# Building a nanobody interface on an archaeal EVE domain-containing protein

The target is an EVE domain-containing protein from Candidatus Bathyarchaeota archaeon.

Target sequence: MTSSSPPKNYVLRIVKEEWCQRVFSTKRYFPGVPRRWNPGDMIFLVHKVGKADSLIGYGVIEEFVEKEELPEDERRVCEEMGWRGVIVFNELYKIDPPVPVKDTILSAVEARGKYLHGYPLTDEQVESILRTVKAKVSLKEAR

Starting nanobody, numbered sequentially along the chain: QVQLQESGGGLVQPGGSLRLSCAASGTLFFAFSVGWYRQAPGKERELVASITLLGRAKYAESVEGRFTISRDNVKNTLYLQMNSLKPEDTAMYYCRDRRFGSWGQGTQVTVSS

Modelled complex:
Amino acid sequence: MTSSSPPKNYVLRIVKEEWCQRVFSTKRYFPGVPRRWNPGDMIFLVHKVGKADSLIGYGVIEEFVEKEELPEDERRVCEEMGWRGVIVFNELYKIDPPVPVKDTILSAVEARGKYLHGYPLTDEQVESILRTVKAKVSLKEAR
Amino acid sequence: QVQLQESGGGLVQPGGSLRLSCAASGTLFFAFSVGWYRQAPGKERELVASITLLGRAKYAESVEGRFTISRDNVKNTLYLQMNSLKPEDTAMYYCRDRRFGSWGQGTQVTVSS
Repeated sequence: MTSSSPPKNYVLRIVKEEWCQRVFSTKRYFPGVPRRWNPGDMIFLVHKVGKADSLIGYGVIEEFVEKEELPEDERRVCEEMGWRGVIVFNELYKIDPPVPVKDTILSAVEARGKYLHGYPLTDEQVESILRTVKAKVSLKEAR
Repeated sequence: QVQLQESGGGLVQPGGSLRLSCAASGTLFFAFSVGWYRQAPGKERELVASITLLGRAKYAESVEGRFTISRDNVKNTLYLQMNSLKPEDTAMYYCRDRRFGSWGQGTQVTVSS
């Protein structure tokens, strides 16, 4: 007997600019948030651009590889950084130029003082954000 | 819950045309790449064509030049225009996106004289 929950959607932050470049060049993200990452889950990526948190991309998870299953050198980096493993994206799109979070329905989350990193999104919220992004900028597929 | 509705199949003579449609009920079915797959009796399911959110299409070699995949992001509908149909195109055809793992019932395409 199997019954699976529908895919979930989250926001994840990227702190360093070099990690933004790495995510789009490798389609891999190393989360520190203790959460189950399932195939089909959707991630919005946020990075602070100037003084504004901004959407820089989004993707769908293909798999999550626990740090214990990674090559030793990657496992050690995960241990040092507090990362749980790696999210591998099946598809990943770059939002260029970035769209400030405040221009989306996520502004209400920030107004209530809630932390965006790991924040869950409903499908309706995702649809709203994507509609805003597509109206303002072009998407670029990470290949 | 993903609810996929494939339609447009039928019986057609070699050289004929059919247009398949896939409508999804649900909010995010077409947020990513979507595709058509087919399965002939006794064979494994194979990818026929896929199209990204941005409209970039890919085709199996056996159908390139004859089939055209397209998507209508307003209606959340995926299409497969099938021209110059051959008996080897006979199969059950399914649509699917990257987020959802369940297969629908499909729509039968039969190419026979």

The structures and every effect on binding described here are computed by a prediction model; none has been measured in a laboratory.

## F32L/R56Y

This variant changes Phe32 in CDR1 to leucine and Arg56 in CDR2 to tyrosine. The pair is predicted to be strongly damaging, so the baseline stays as it was. In the baseline, Phe32 lies against the target's Met42, Tyr58, Gly59, Val60, Glu91 and Tyr93, while Arg56 forms a salt bridge with the target's Glu141. The model finds no reliable placement for the variant, so its contacts can't be compared. A plausible reading is that leucine gives up aromatic surface and tyrosine gives up a useful positive charge, but the two effects can't be separated.

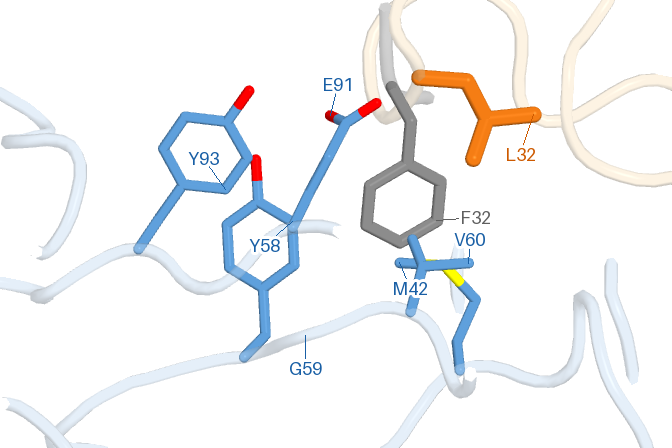
Close-up of F32L, with the old side chain in gray, the new one in orange and the target's Met42, Tyr58, Gly59, Val60, Glu91 and Tyr93 in blue. These views use one predicted model apiece and draw its polar contacts as dashes; the description keeps to bonds found in a majority of the models.

## F32W/L53W

Here Phe32 becomes tryptophan, and so does Leu53 in CDR2. By the score the double mutant is far inferior, and neither mutation is kept. Leu53 starts out against the target's Tyr93 and Lys134, and Phe32 has the broad contacts described above. Again the model gives no trustworthy pose. Tryptophan is aromatic but larger than either original residue, so a lack of room is a possible cause, though not one the model shows directly.

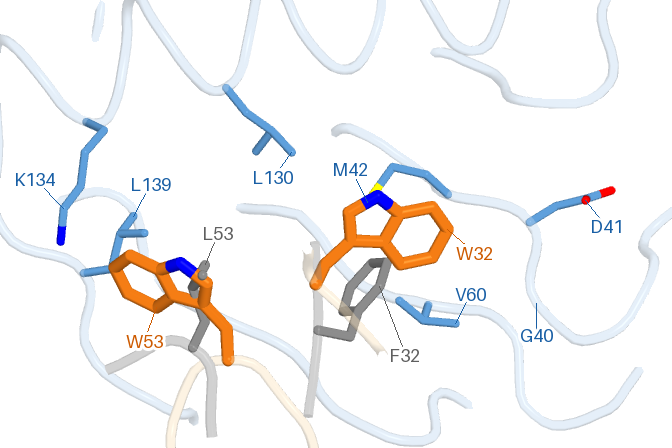
Close-up of F32W and L53W, with the target's Gly40, Asp41, Met42, Val60, Leu130, Lys134 and Leu139.

## R98M/F100Y

Both mutations fall in CDR3: Arg98 becomes methionine and Phe100 becomes tyrosine. Together they are predicted to be advantageous and form the new baseline. Arg98 had packed on the target's Val60 and Asn90, with a hydrogen bond to Asn90 and a salt bridge to Glu91. Met98 keeps only packing, on Val60, Asn90 and Glu91. Phe100 had no steady target contact, whereas Tyr100 packs on the target's Pro7 and hydrogen-bonds to Asp123. The new polar contact may outweigh the lost ones, but the score covers the pair.

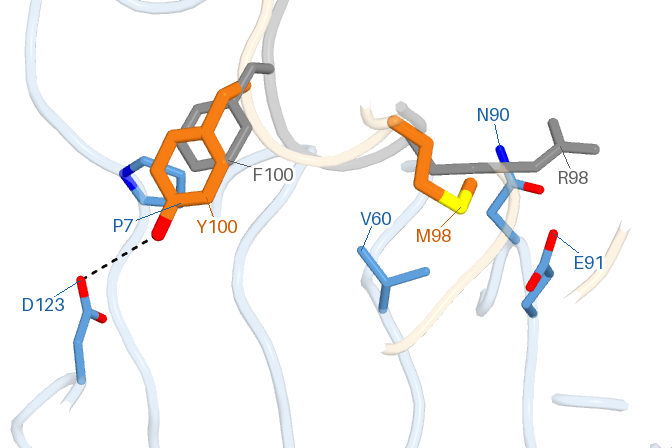
Close-up of R98M and F100Y, with the target's Pro7, Val60, Asn90, Glu91 and Asp123.

## R56K/Y100P

This variant swaps Arg56 for lysine and Tyr100 for proline. It is far inferior by the score, and the baseline is unchanged. Lys56 keeps the salt bridge to the target's Glu141. Pro100 shifts its packing from the target's Pro7 to Pro39 and Gly40, and the hydrogen bond to Asp123 disappears. Proline's side chain can't form that bond, which may contribute. Nearby, Arg99 gains a salt bridge with Asp123, evidently without rescuing the prediction.

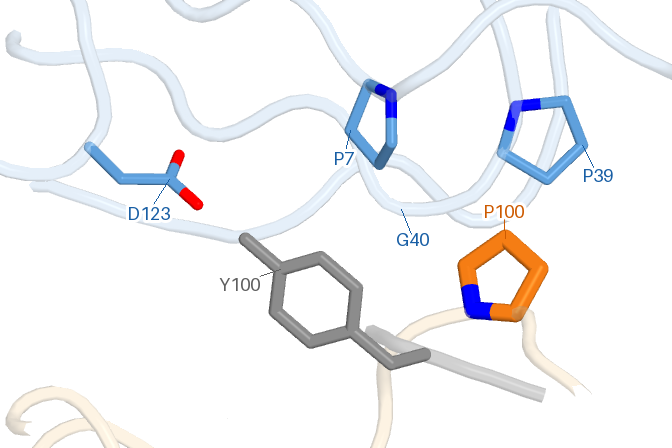
Close-up of Y100P, with the target's Pro7, Pro39, Gly40 and Asp123.

## F32Y/G101A

Phe32 becomes tyrosine, and Gly101 in CDR3 becomes alanine. The combination is predicted to be damaging, though less severely than a collapse of the pose would suggest, and it isn't adopted. Tyr32 touches only the target's Met42 and Val60, losing the contacts with Tyr58, Gly59, Glu91 and Tyr93. Residue 101 has no steady target contact before or after. One inference is that tyrosine's added polar group suits this mostly packed position poorly, but a contribution from G101A can't be excluded.

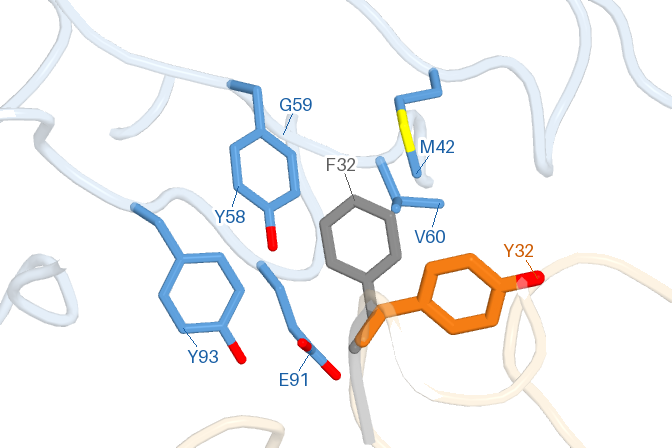
Close-up of F32Y, with the target's Met42, Tyr58, Gly59, Val60, Glu91 and Tyr93.

## T27K/S33I

Two CDR1 residues change: Thr27 to lysine and Ser33 to isoleucine. The variant is predicted to be heavily damaging, so both original residues remain. Thr27 makes only slight contact with the target's Asp123 and Glu127. Ser33 does more, hydrogen-bonding to the target's Glu91 through both its backbone and its side chain. No dependable pose emerges for the variant. Isoleucine's side chain can't hydrogen-bond, so losing that link to Glu91 is a reasonable suspect.

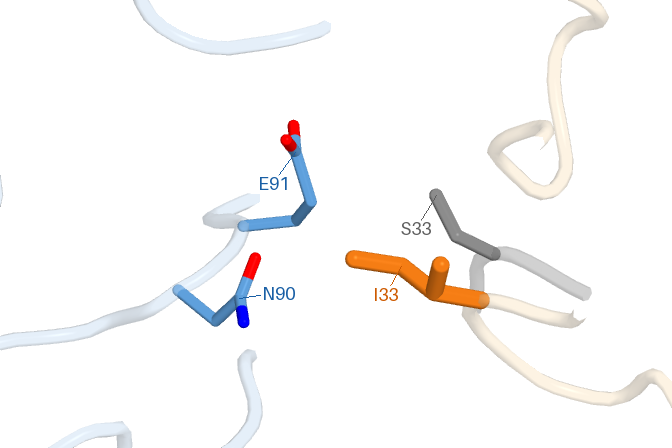
Close-up of S33I, with the target's Asn90 and Glu91.

## A31E/Y100M

Ala31 in CDR1 becomes glutamate, while Tyr100 becomes methionine. This pair is much inferior by the score, and the baseline carries on. Ala31 contributes a backbone hydrogen bond to the target's Tyr58, and Tyr100 supplies its packing on Pro7 and hydrogen bond to Asp123. The variant has no reliable modelled pose. Methionine can't replace the tyrosine's hydrogen bond, and glutamate puts a larger, charged group where a small one sat; either could matter.

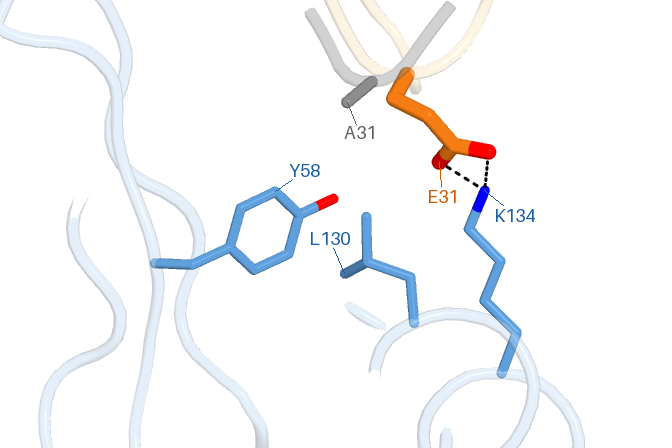
Close-up of A31E, with the target's Tyr58, Leu130 and Lys134.

## R56P/Y100F

Arg56 becomes proline and Tyr100 returns to phenylalanine. The result is predicted to be severely damaging, and neither mutation is carried forward. Pro56 has no steady target contact, so the salt bridge to the target's Glu141 is gone. Phe100 still packs on Pro7 but loses the hydrogen bond to Asp123. The whole pose also shifts, and Phe32 loses its contacts with Tyr58, Gly59 and Glu91. The loss of one charged and one polar interaction fits the outcome, without showing which counts more.

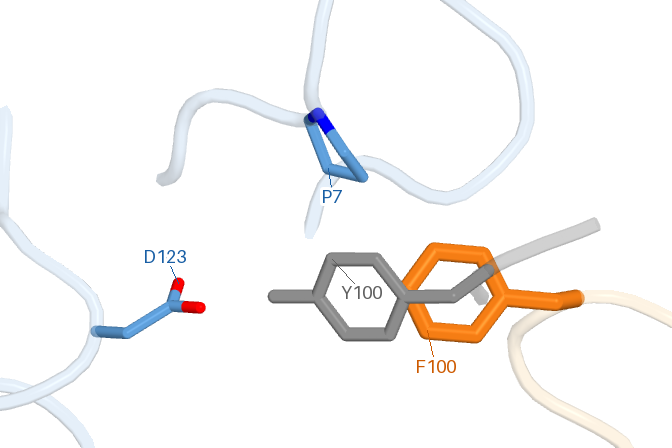
Close-up of Y100F, with the target's Pro7 and Asp123.

## T27K/L53A

Thr27 becomes lysine again, this time alongside Leu53 to alanine. The variant is superior by the score and becomes the baseline. Lys27 now packs on the target's Asp123, Glu124 and Glu127 and forms a salt bridge with Glu124, a natural match between a positive side chain and an acidic patch. Ala53 retains the backbone hydrogen bond to Tyr93 and some packing on it, despite being smaller. Phe30 in CDR1 also gains contacts with Leu130, Arg131 and Lys134. Because T27K appears here in a favorable pair, it is unlikely to be harmful in every context, which adds to the suspicion about S33I.

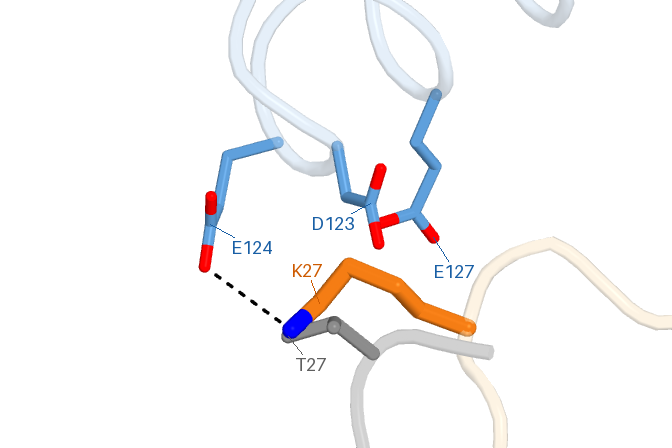
Close-up of T27K, with the target's Asp123, Glu124 and Glu127.

## K27R/R99N

Lys27 becomes arginine, and Arg99 in CDR3 becomes asparagine. This is predicted to be very damaging, leaving the baseline in place. Arg99 had packed on the target's Pro7 and Gly40, with hydrogen bonds to Asn9 and to the backbone of Gly40. Asn99 instead meets Val60, Asn90 and Glu91 in a shifted pose. Arg27 keeps the positive charge but has only slight contact with Asp123 and Glu127. Asparagine is shorter and uncharged, which may explain why the old Arg99 contacts aren't preserved.

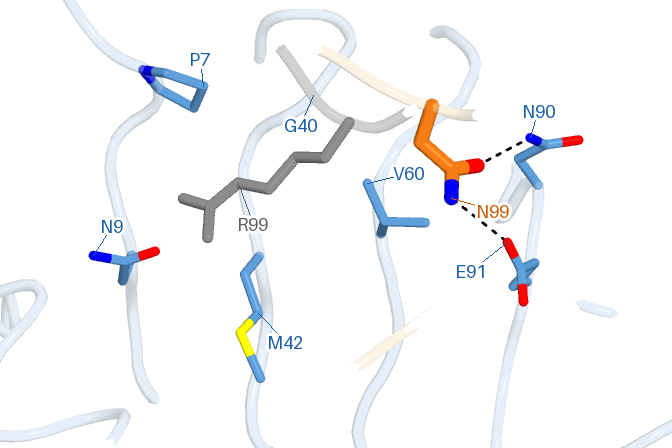
Close-up of R99N, with the target's Pro7, Asn9, Gly40, Met42, Val60, Asn90 and Glu91.

## L54E/R99W

In this variant Leu54 in CDR2 becomes glutamate and Arg99 becomes tryptophan. It ranks far inferior by the score, and the baseline holds. Leu54 packs on the target's Tyr93, Leu139, Lys140 and Glu141, while Arg99 has the polar contacts just described. The model offers no confident arrangement for the replacements. Glutamate brings charge to a greasy contact, and tryptophan removes arginine's charge, so both changes look chemically unfavorable.

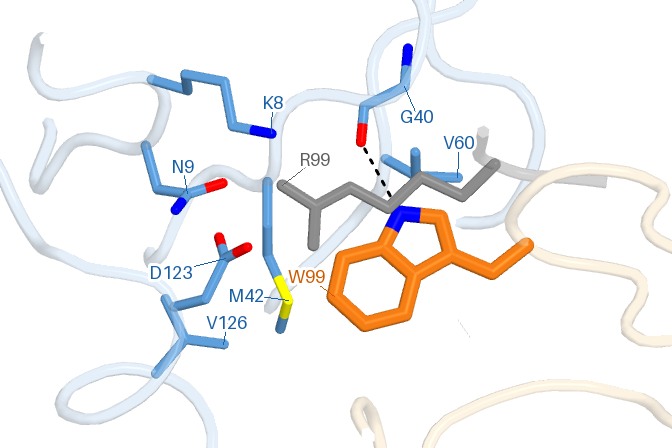
Close-up of R99W, with the target's Lys8, Asn9, Gly40, Met42, Val60, Asp123 and Val126.

## K27N/A31W

Lys27 becomes asparagine and Ala31 becomes tryptophan. The variant is predicted to be strongly damaging and is set aside. Asn27 hydrogen-bonds to the target's Glu127 but loses the salt bridge to Glu124. Trp31 keeps the backbone hydrogen bond to Tyr58 and packs on Leu130, Arg131 and Lys134, exactly the three contacts Phe30 loses. The bulky newcomer seems to displace a neighbor rather than simply add surface.

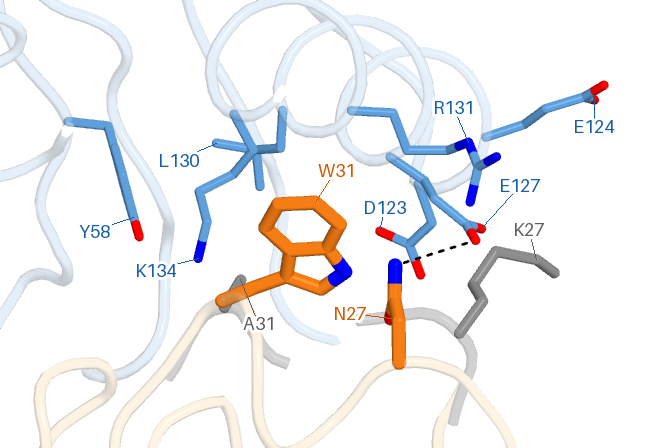
Close-up of K27N and A31W, with the target's Tyr58, Asp123, Glu124, Glu127, Leu130, Arg131 and Lys134.

## F30Y/S33T

Phe30 becomes tyrosine, and Ser33 becomes threonine. Together they are inferior by the score, so the baseline doesn't change. Tyr30 packs only on the target's Leu130, whereas Phe30 also reached Glu127, Arg131 and Lys134. Thr33 preserves both hydrogen bonds to Glu91. The lost packing around residue 30 is the clearest visible difference, though a subtler cost from threonine remains possible.

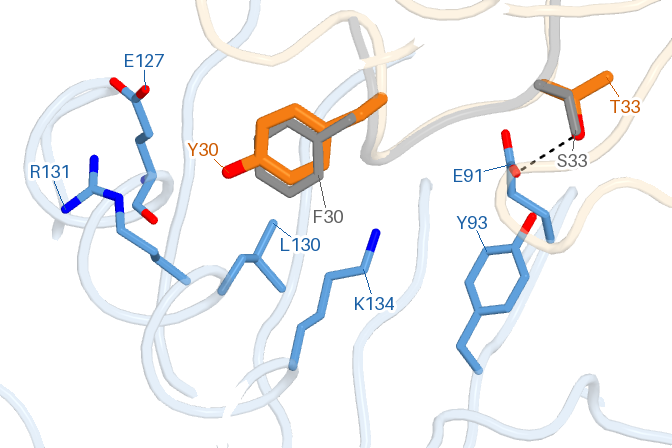
Close-up of F30Y and S33T, with the target's Glu91, Tyr93, Glu127, Leu130, Arg131 and Lys134.

## L54A/Y100F

Leu54 becomes alanine and Tyr100 becomes phenylalanine. The pair is predicted to be damaging, and both original residues stay. Ala54 still touches the target's Tyr93, Leu139 and Glu141 but no longer Lys140. Phe100 keeps its packing on Pro7 without the hydrogen bond to Asp123. A smaller nonpolar surface and a missing polar contact are both consistent with the drop.

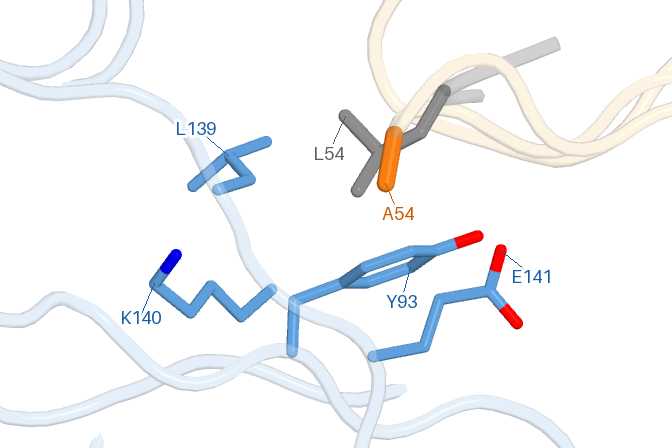
Close-up of L54A, with the target's Tyr93, Leu139, Lys140 and Glu141.

## L28I/M98N

Leu28 in CDR1 becomes isoleucine, and Met98 becomes asparagine. This variant is predicted to be advantageous and replaces the baseline. Ile28 keeps Leu28's packing on the target's Asp123, Val126 and Glu127 and adds Met42. Met98 had no steady target contact in the preceding baseline, while Asn98 packs on Asn90 and Glu91 and hydrogen-bonds to Glu91. A polar side chain beside these polar residues is a sensible match, but L28I may share the benefit.

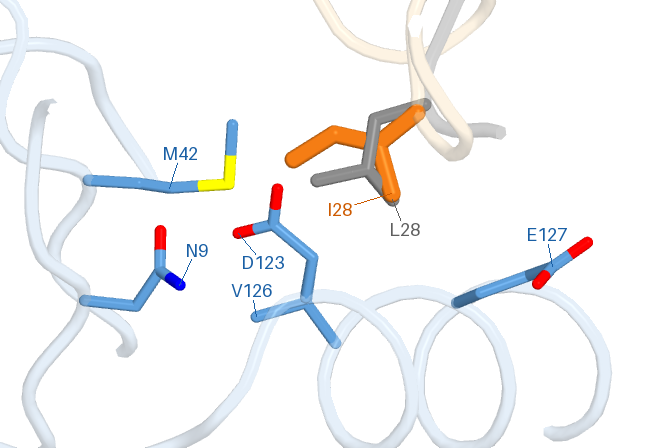
Close-up of L28I, with the target's Asn9, Met42, Asp123, Val126 and Glu127.

## A31V/R99Y

Ala31 becomes valine, and Arg99 becomes tyrosine. By the score this variant is far inferior, and the baseline is retained. Arg99 now also has a salt bridge with the target's Asp123, in addition to hydrogen bonds to Asn9 and the backbones of Pro7 and Gly40. Ala31 packs on Tyr58 as well as bonding to it through its backbone. No reliable pose is found for the variant. Tyrosine can't supply arginine's positive charge, a likely but unisolated factor.

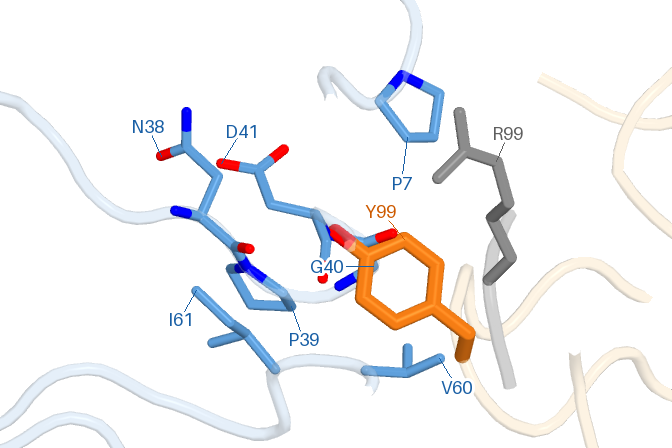
Close-up of R99Y, laid onto the earlier design's pose, with the target's Pro7, Asn38, Pro39, Gly40, Asp41, Val60 and Ile61.

## The resulting design

The top-ranked design is the L28I/M98N variant. Relative to the start it carries T27K, L28I, L53A, R98N and F100Y, and it is predicted to be far superior.

Final nanobody: QVQLQESGGGLVQPGGSLRLSCAASGKIFFAFSVGWYRQAPGKERELVASITALGRAKYAESVEGRFTISRDNVKNTLYLQMNSLKPEDTAMYYCRDNRYGSWGQGTQVTVSS

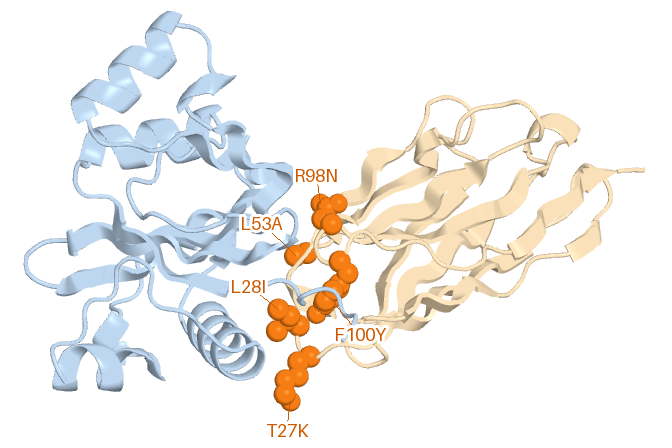
The whole final complex, with the target in pale blue, the binder in pale orange and the side chains that differ from the start as orange spheres.

## What this target wants from a binder

Every variant changes two positions, so these lessons are what the predictions favor, not isolated effects.

In CDR3, the predictions favor keeping Arg99: its charge and hydrogen bonds serve the target's Asp123, Asn9 and nearby backbone, and asparagine, tryptophan and tyrosine all appear in much weaker variants. Tyrosine at 100 looks preferable to proline, methionine or phenylalanine. At 98, a modest polar residue such as asparagine suits Glu91.

In CDR1, lysine at 27 faces an acidic patch, but arginine's poor showing there warns that charge alone may not suffice. Position 28 favors a branched nonpolar residue, and 30 favors phenylalanine. Keep 31 small, since glutamate, tryptophan and valine all accompany large losses. Serine at 33 is the safest choice for bonding to Glu91. Phe32 is best left alone, although it has no steady contact in the final model, so its role is unclear.

In CDR2, position 53 tolerates alanine, while 54 favors leucine's nonpolar bulk. Arg56 sits by the acidic Glu141; no replacement tried there appears in an improved variant, even charge-preserving lysine. Above all, avoid adding bulk at 31 or giving up the polar contacts of Arg99 and Tyr100.